# Side-chain swaps in a minibinder against endonuclease YncB

The target was the thermonuclease-family endonuclease YncB from Pseudacidovorax, or possibly one domain of it: MALAAALLLCLVTAVSDGDTLHADCDGGEALTVRVHAIDAPESGQPHGRNARRLLARLALHREVELRCVDRDRYGRAVCAVQVPPTEDPDAPPSVDAGEAMLEAGMAWWYQQYADAQTPPARRRYAAAEARARRARVGLWKAANPTPPWQWRREQRALDTDDPERVH

The starting design was a 67-residue minibinder: NPLVDAEFIDEVIDDIVEDFPDPDISDEELYRRVKADLEFFVDEEELEAAVELAMAKVKAKREARKR

The site on the target comprised Arg49, Asn50, Arg53, Leu54, Arg57, Glu103, Ala104, Ala135 and Lys141 in helices, with Pro46, His47, Arg136, Val137, Gly138 and Ala142 in loops. Each trial made one or more swaps in the baseline, the best binder up to that point. All structures and outcomes described here were computed, and none was measured experimentally.

## Trial 1

Glutamate 11 to aspartate shortened a helix 1 residue that formed a salt bridge with the target's Arg53. Against the baseline, the variant ranked far lower for predicted binding and was dropped. It could not be placed reliably on the target. Since the charge was preserved, reach or aspartate's poorer fit to a helix probably mattered.

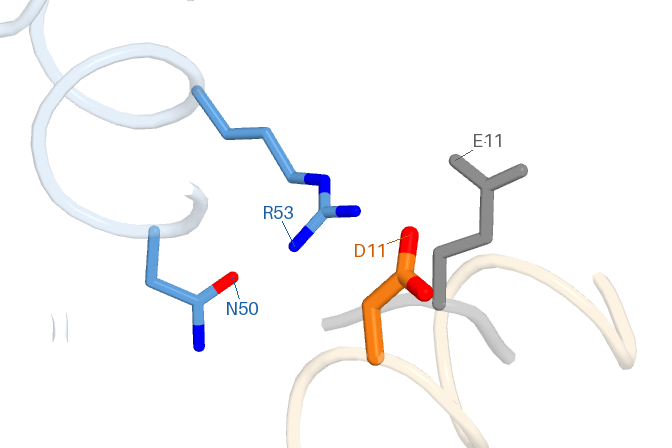
Glutamate 11 (gray) to aspartate (orange), overlaid on the baseline pose, with the target's Asn50 and Arg53 in blue. These views use one predicted model apiece and draw its polar contacts as dashes; the description keeps to bonds found in a majority of the models.

## Trial 2

Leucine 3 to phenylalanine enlarged a loop residue resting against the target's Arg57. The modelled grip neither tightened nor loosened appreciably, and the baseline stood. Phe3 made no lasting contact, suggesting that the leucine's packing had contributed little.

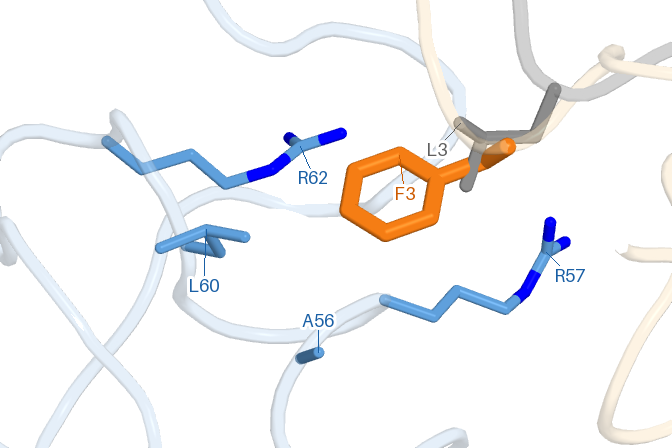
Leucine 3 to phenylalanine, with the target's Ala56, Arg57, Leu60 and Arg62.

## Trial 3

Phenylalanine 41 to histidine changed a helix 2 residue that lay against the target's Asn50, Arg53 and Leu54 and made a backbone hydrogen bond to its Arg57. Predicted affinity declined sharply, and the swap was discarded. No dependable pose emerged. The smaller, more polar ring probably made a poor partner for the target's Leu54 and the nonpolar parts of its neighbours.

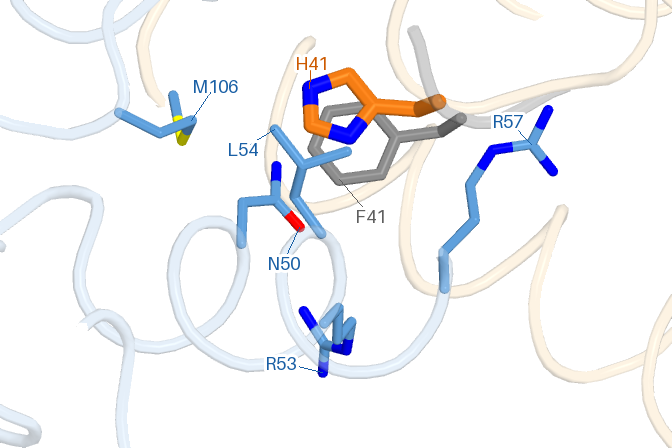
Phenylalanine 41 to histidine, with the target's Asn50, Arg53, Leu54 and Arg57.

## Trial 4

The swaps were glutamate 11 to alanine, aspartate 19 to histidine and phenylalanine 40 to valine. On the target, the glutamate had paired with Arg53, the aspartate had touched His47, and the helix 2 phenylalanine had covered Glu103 and Ala104 while its backbone bonded to Arg57. The variant ranked below the baseline for predicted binding and was set aside. It docked differently, with Ala11 and His19 disengaged and Val40 against the target's His47, Met106 and Gly138. The lost contacts may together have fixed the original orientation.

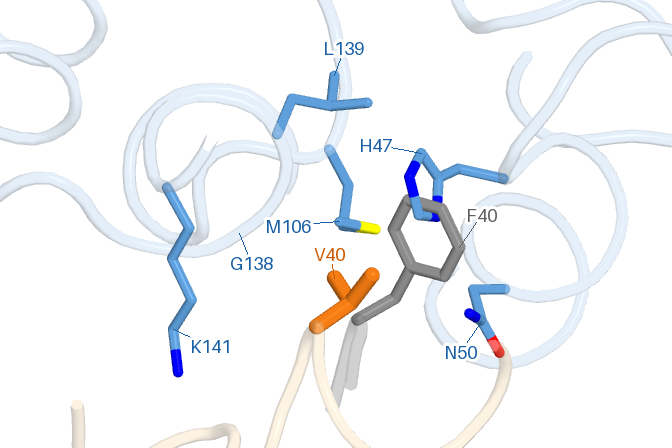
Phenylalanine 40 to valine, with the old binder overlaid on the new pose and the target's His47, Met106 and Gly138.

## Trial 5

Aspartate 15 to glutamine neutralised a helix 1 residue that bridged the target's Arg49 and Arg53. The modelled grip loosened, so the aspartate stayed. Gln15 only grazed the target's His47, and the binder's Phe41 lost its packing against the target's Arg53. The paired arginines evidently favoured a negative charge, which an amide cannot supply.

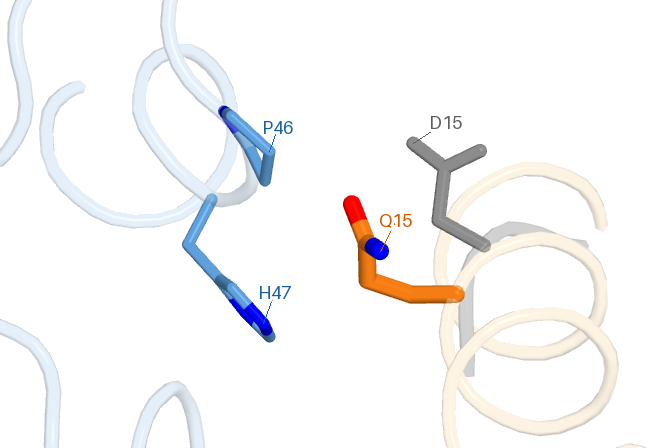
Aspartate 15 to glutamine, with the old binder overlaid on the new pose and the target's Pro46 and His47.

## Trial 6

This trial combined glutamate 11 to tyrosine, isoleucine 16 to serine, glutamate 18 to glutamine and aspartate 37 to leucine. Glu11 had paired with the target's Arg53, Ile16 had brushed its Asn50 and Lys141, and Glu18 had no stable partner. Asp37, in helix 2, had bonded to the target's Gly138 backbone and formed a salt bridge with its Lys141. Computed affinity fell steeply, and the baseline held. No pose was convincing, plausibly because acidic anchors had gone from both helices.

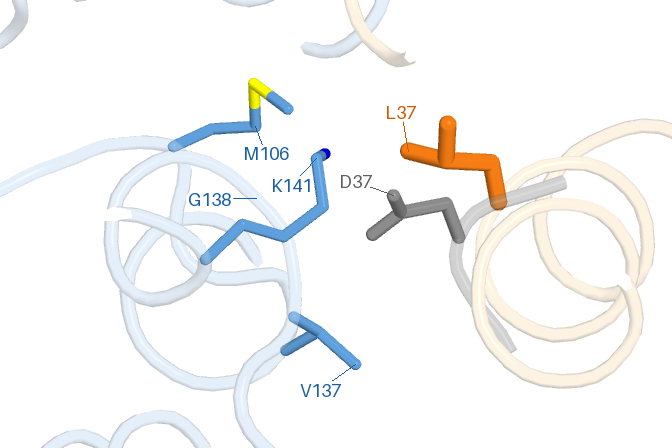
Aspartate 37 to leucine, overlaid on the baseline pose, with the target's Val137, Gly138 and Lys141.

## Trial 7

Phenylalanine 8 to tryptophan enlarged a helix 1 ring lying against the target's Arg53. The variant ranked higher for predicted binding and became the baseline. Trp8 lay against the same arginine, while the binder's Phe41 ceased to do so. A broader ring may cover an arginine better, although the contacts alone did not explain the gain.

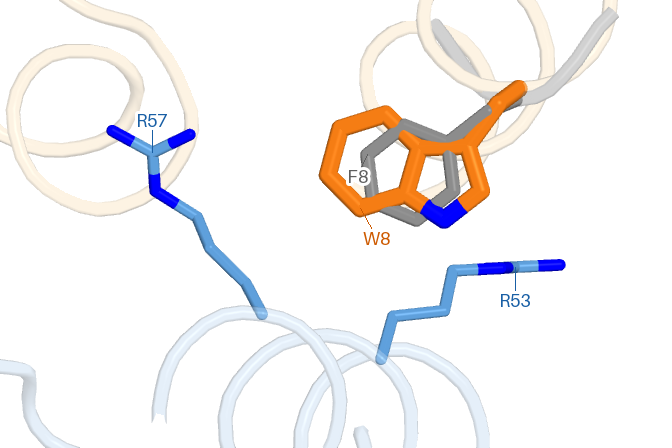
Phenylalanine 8 to tryptophan, with the target's Arg53 and Arg57.

## Trial 8

Aspartate 15 to glutamine accompanied aspartate 37 to tyrosine and phenylalanine 41 to isoleucine. On the target, the first had bridged Arg49 and Arg53, the second had engaged Val137, Gly138 and Lys141, and the third had met Asn50, Leu54, Met106 and Arg57. The predicted grip loosened greatly, and none was kept. The variant had no reliable placement. The glutamine had already been unfavourable alone, and losing another acid and a flat ring probably added to the cost.

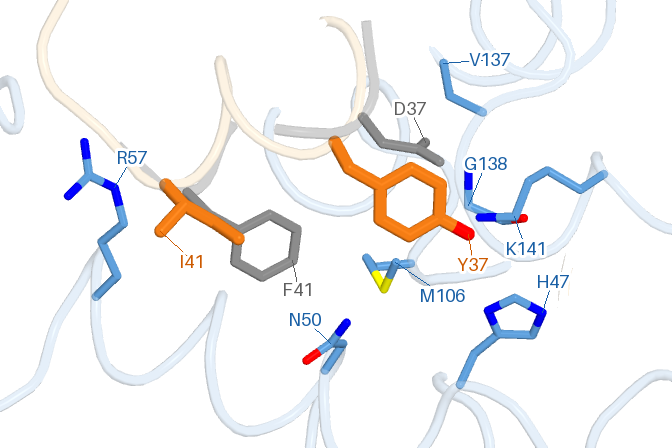
Phenylalanine 41 to isoleucine and aspartate 37 to tyrosine, overlaid on the baseline pose, with the target's Asn50, Met106 and Lys141.

## Trial 9

The swaps were valine 4 to proline and phenylalanine 20 to tryptophan, both in loops, and alanine 36 to glutamine in helix 2. Val4 had made no stable contact, Phe20 had leaned on the target's Lys141, and Ala36 had grazed its Val137. Predicted affinity improved, and all three were carried forward. Pro4 brushed the target's Arg57, Trp20 stayed on its Lys141, and Gln36 packed against its Val137, while the binder's Asp15 gained packing against the target's Arg49. Fuller packing may have helped, but no swap could be credited individually.

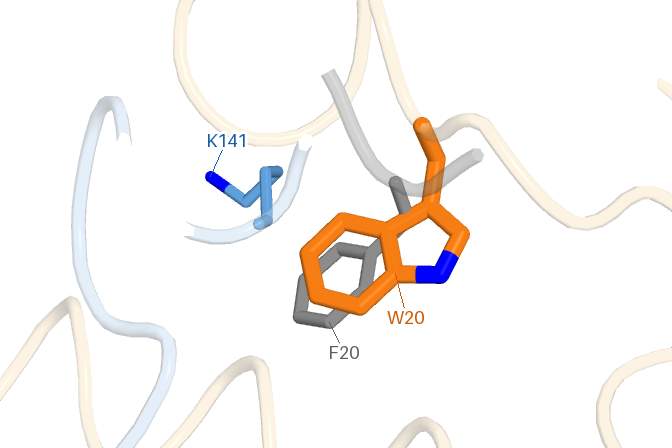
Phenylalanine 20 to tryptophan, with the target's Lys141.

## Trial 10

Isoleucine 16 to aspartate joined phenylalanine 41 to leucine and valine 42 to glutamine. Phe41 had covered the target's Asn50, Leu54 and Met106, whereas Ile16 and the loop residue Val42 had only skimmed the target's Asn50 and Arg57, respectively. The variant ranked far below the baseline for predicted binding and was dropped. Its pose was uncertain. Leucine may have been too small to replace the ring, or the new charge may have disturbed helix 1.

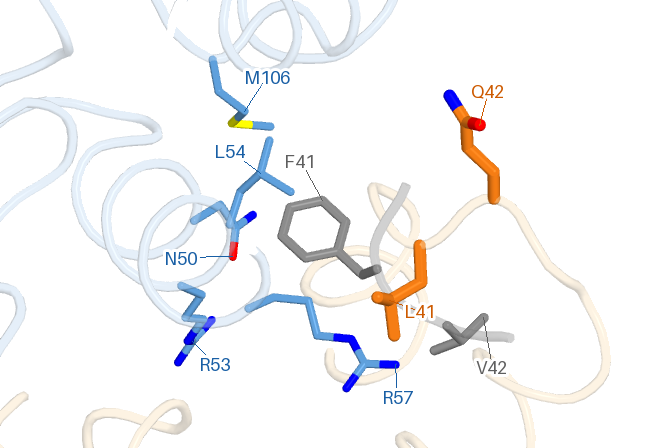
Phenylalanine 41 to leucine and valine 42 to glutamine, with the target's Asn50, Leu54, Arg57 and Met106.

## Trial 11

The swaps were aspartate 19 to serine, glutamine 36 to leucine, aspartate 37 to glutamate and aspartate 43 to isoleucine. On the target, these residues had respectively grazed Pro46, rested on Val137, held Gly138 and Lys141, and formed a salt bridge with Arg57. The modelled grip weakened severely, leaving the baseline unchanged. No trustworthy pose was found. Isoleucine cannot form a salt bridge, and the longer acid at position 37 may have fitted the backbone hydrogen bond poorly.

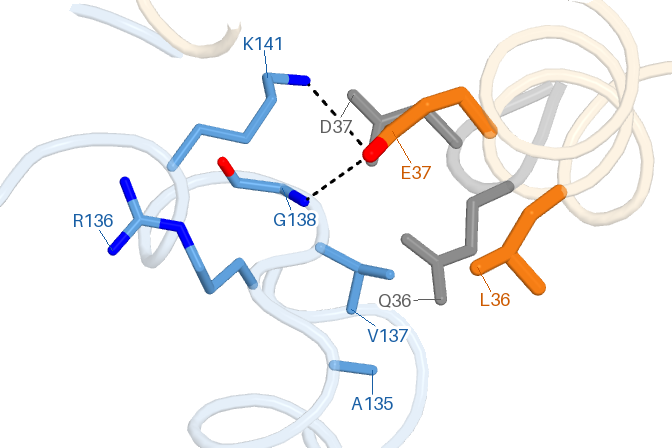
Aspartate 37 to glutamate and glutamine 36 to leucine, with the target's Val137, Gly138 and Lys141.

## Trial 12

This trial combined tryptophan 8 to phenylalanine, glutamine 36 to alanine, phenylalanine 40 to glutamate and aspartate 43 to serine. On the target, the tryptophan had touched Arg53 and Arg57, the glutamine Val137, and the phenylalanine Glu103, Ala104 and Val137, while the aspartate had paired with Arg57. Expected affinity declined greatly, and the variant was discarded. It could not be docked with confidence. The first two swaps restored starting residues, so likelier causes were the lost salt bridge and an acid facing the target's Glu103.

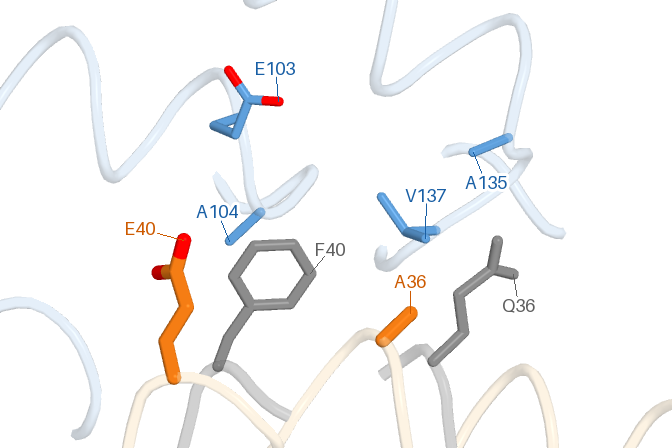
Phenylalanine 40 to glutamate and glutamine 36 to alanine, overlaid on the baseline pose, with the target's Glu103, Ala104 and Val137.

## Trial 13

The swaps were leucine 3 to aspartate, tryptophan 8 to phenylalanine, arginine 33 to leucine and glutamine 36 to alanine. Leu3 had no steady partner, Trp8 had touched the target's Arg53 and Arg57, and Gln36 its Val137. Arg33, in helix 2, had lain against the target's Arg136 and bonded to its backbone, bringing like charges close. The variant ranked higher for predicted binding and became the baseline. Asp3 made no stable contact, Phe8 met the target's Arg53, Leu33 rested on its Arg136, and Ala36 grazed its Val137. Removing repulsion while keeping packing was a plausible explanation, though that swap was never isolated.

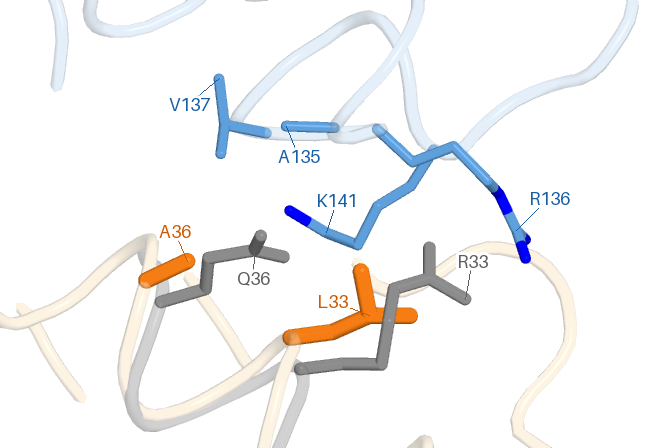
Arginine 33 to leucine and glutamine 36 to alanine, with the target's Arg136 and Val137.

## Trial 14

Glutamate 18 to glutamine came with proline 21 to serine, alanine 36 to serine and valine 42 to threonine. The loop proline had packed against the target's Lys141 and Ala142, while the others had skimmed its Arg49, Val137 and Arg57, respectively. The predicted grip loosened greatly, and the baseline stood. Gln18 gained a hydrogen bond to the target's Arg49, but Ser21 disengaged, Ser36 and Thr42 made only glancing contacts, and Asp19 stopped packing against the target's His47. Losing the proline's packing and rigidity may have outweighed the new bond.

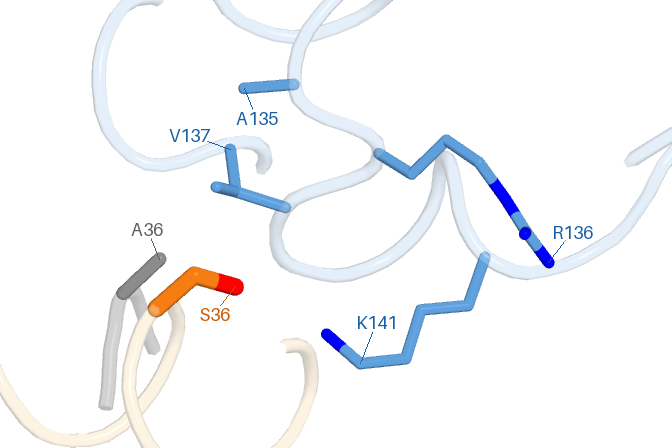
Alanine 36 to serine, with the target's Ala135, Arg136, Val137 and Lys141.

## Trial 15

The swaps were glutamate 11 to phenylalanine, aspartate 19 to glutamate and proline 21 to lysine. On the target, the first had paired with Arg53, the second had nestled against Pro46 and His47 and bonded to the latter's backbone, and the third had touched Lys141 and Ala142. Computed affinity dropped sharply, and none was retained. The pose was unresolved. A lost salt bridge and a positive charge near the target's Lys141 could both have contributed.

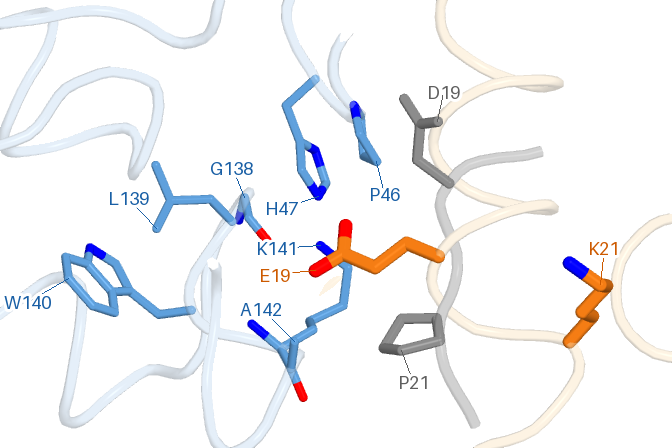
Aspartate 19 to glutamate and proline 21 to lysine, overlaid on the baseline pose, with the target's Pro46, His47, Lys141 and Ala142.

## Trial 16

Aspartate 19 to tyrosine accompanied aspartate 37 to glutamine and valine 42 to glutamate. The aspartates had bonded to the target's backbone at His47 and Gly138, the second also pairing with its Lys141, while the valine had brushed its Arg57. The variant ranked far below the baseline for predicted binding and was set aside. No credible pose emerged, perhaps because short acids suited those backbone sites better than a bulky ring or neutral amide.

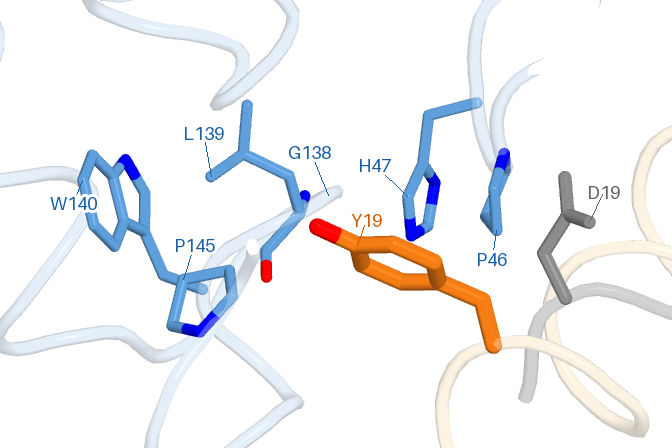
Aspartate 19 to tyrosine, overlaid on the baseline pose, with the target's Pro46, His47 and Trp140.

## Trial 17

This trial combined aspartate 15 to tryptophan, arginine 32 to valine and phenylalanine 41 to serine. On the target, the aspartate had bridged Arg49 and Arg53, the helix 2 arginine had grazed Ala135, and the phenylalanine had covered Asn50, Arg53 and Leu54. The modelled grip became far looser, and the baseline held. Placement was unreliable, probably because salt bridges and aromatic packing had been removed together.

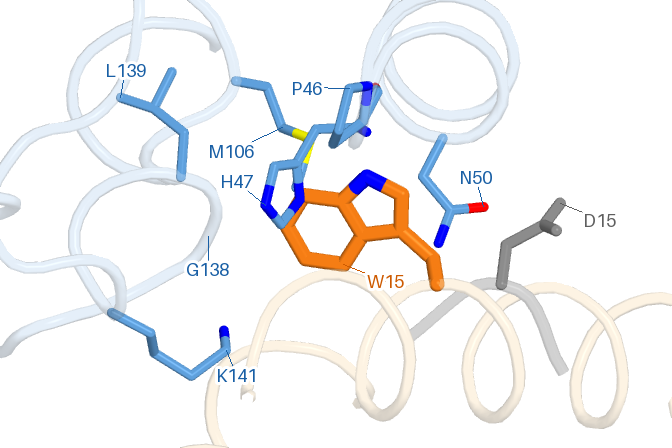
Aspartate 15 to tryptophan, overlaid on the baseline pose, with the target's Pro46, His47 and Asn50.

## Trial 18

The swaps were isoleucine 16 to glycine, leucine 33 to methionine, phenylalanine 40 to glutamine and aspartate 43 to proline. On the target, these had respectively brushed Asn50, rested on Arg136, covered Glu103, Ala104 and Val137, and paired with Arg57. Predicted affinity declined steeply, and the variant was dropped.

In the shifted pose, Gly16 grazed the target's Pro46 and Met33 reached its Arg136 and Lys141. Gln40 kept the backbone bond to the target's Arg57 but packed only against its Ala104, and Pro43 disengaged. The binder's Asp15 gained contacts with the target's His47 and its backbone at Arg49 and Asn50, but lost the salt bridge to its Arg53. Phe8 also left that arginine, and Asp19 left the target's Pro46. Reduced packing and lost charge pairs probably outweighed the gains.

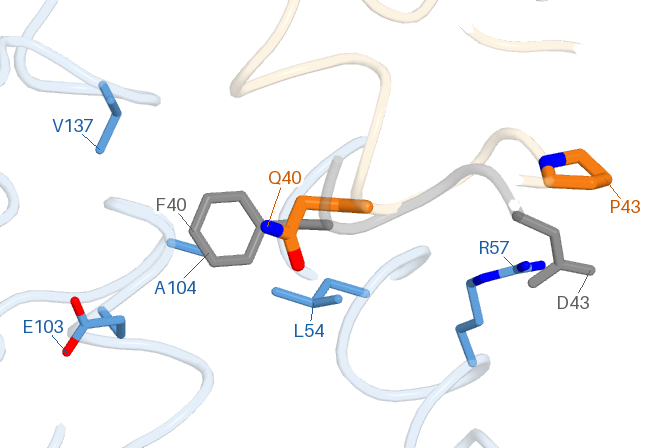
Phenylalanine 40 to glutamine and aspartate 43 to proline, with the target's Arg57, Glu103, Ala104 and Val137.

## The final design and the target's preferences

The best design came from trial 13 and ranked far above the start for predicted binding: NPDPDAEFIDEVIDDIVEDWPDPDISDEELYRLVKADLEFFVDEEELEAAVELAMAKVKAKREARKR

It carried leucine 3 to aspartate, valine 4 to proline, phenylalanine 20 to tryptophan and arginine 33 to leucine, and its interface was predicted with confidence.

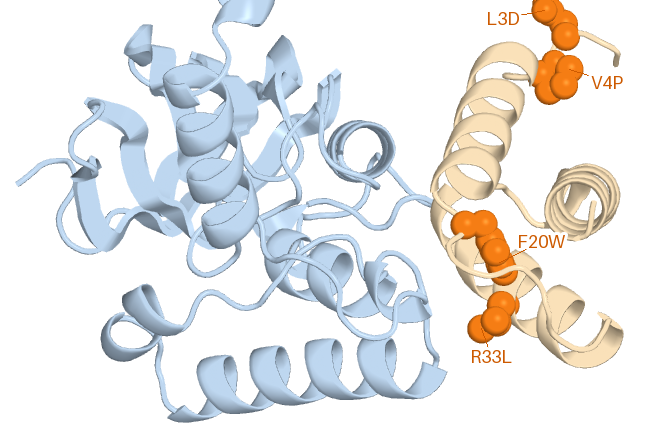
The final complex, with the target in pale blue, the binder in pale orange and side chains differing from the start as orange spheres.

The predictions favoured precisely placed acids against this basic site. The binder's Glu11 and Asp15 engaged the target's Arg53, the latter also reaching its Arg49, and single swaps supported both. With evidence only from combined swaps, the predictions also favoured Asp19 at the target's His47 backbone, Asp37 at its Gly138 and Lys141, and Asp43 at its Arg57. The binder's Glu29 paired with the target's Arg136 but was never varied.

Nonpolar packing completed the favoured interface, most clearly Phe41 over the target's Asn50, Arg53 and Leu54. Combined swaps pointed to Phe40 over the target's Glu103, Ala104 and Val137, Trp20 and Pro21 along its Lys141, and an uncharged residue such as Leu33 beside its Arg136. Position 8 accommodated either aromatic ring tried, with tryptophan preferred in isolation, while position 3 appeared tolerant. The predictions argued against resizing or neutralising the anchoring acids, putting smaller or polar residues at positions 40 and 41, replacing Pro21, and setting like charges face to face.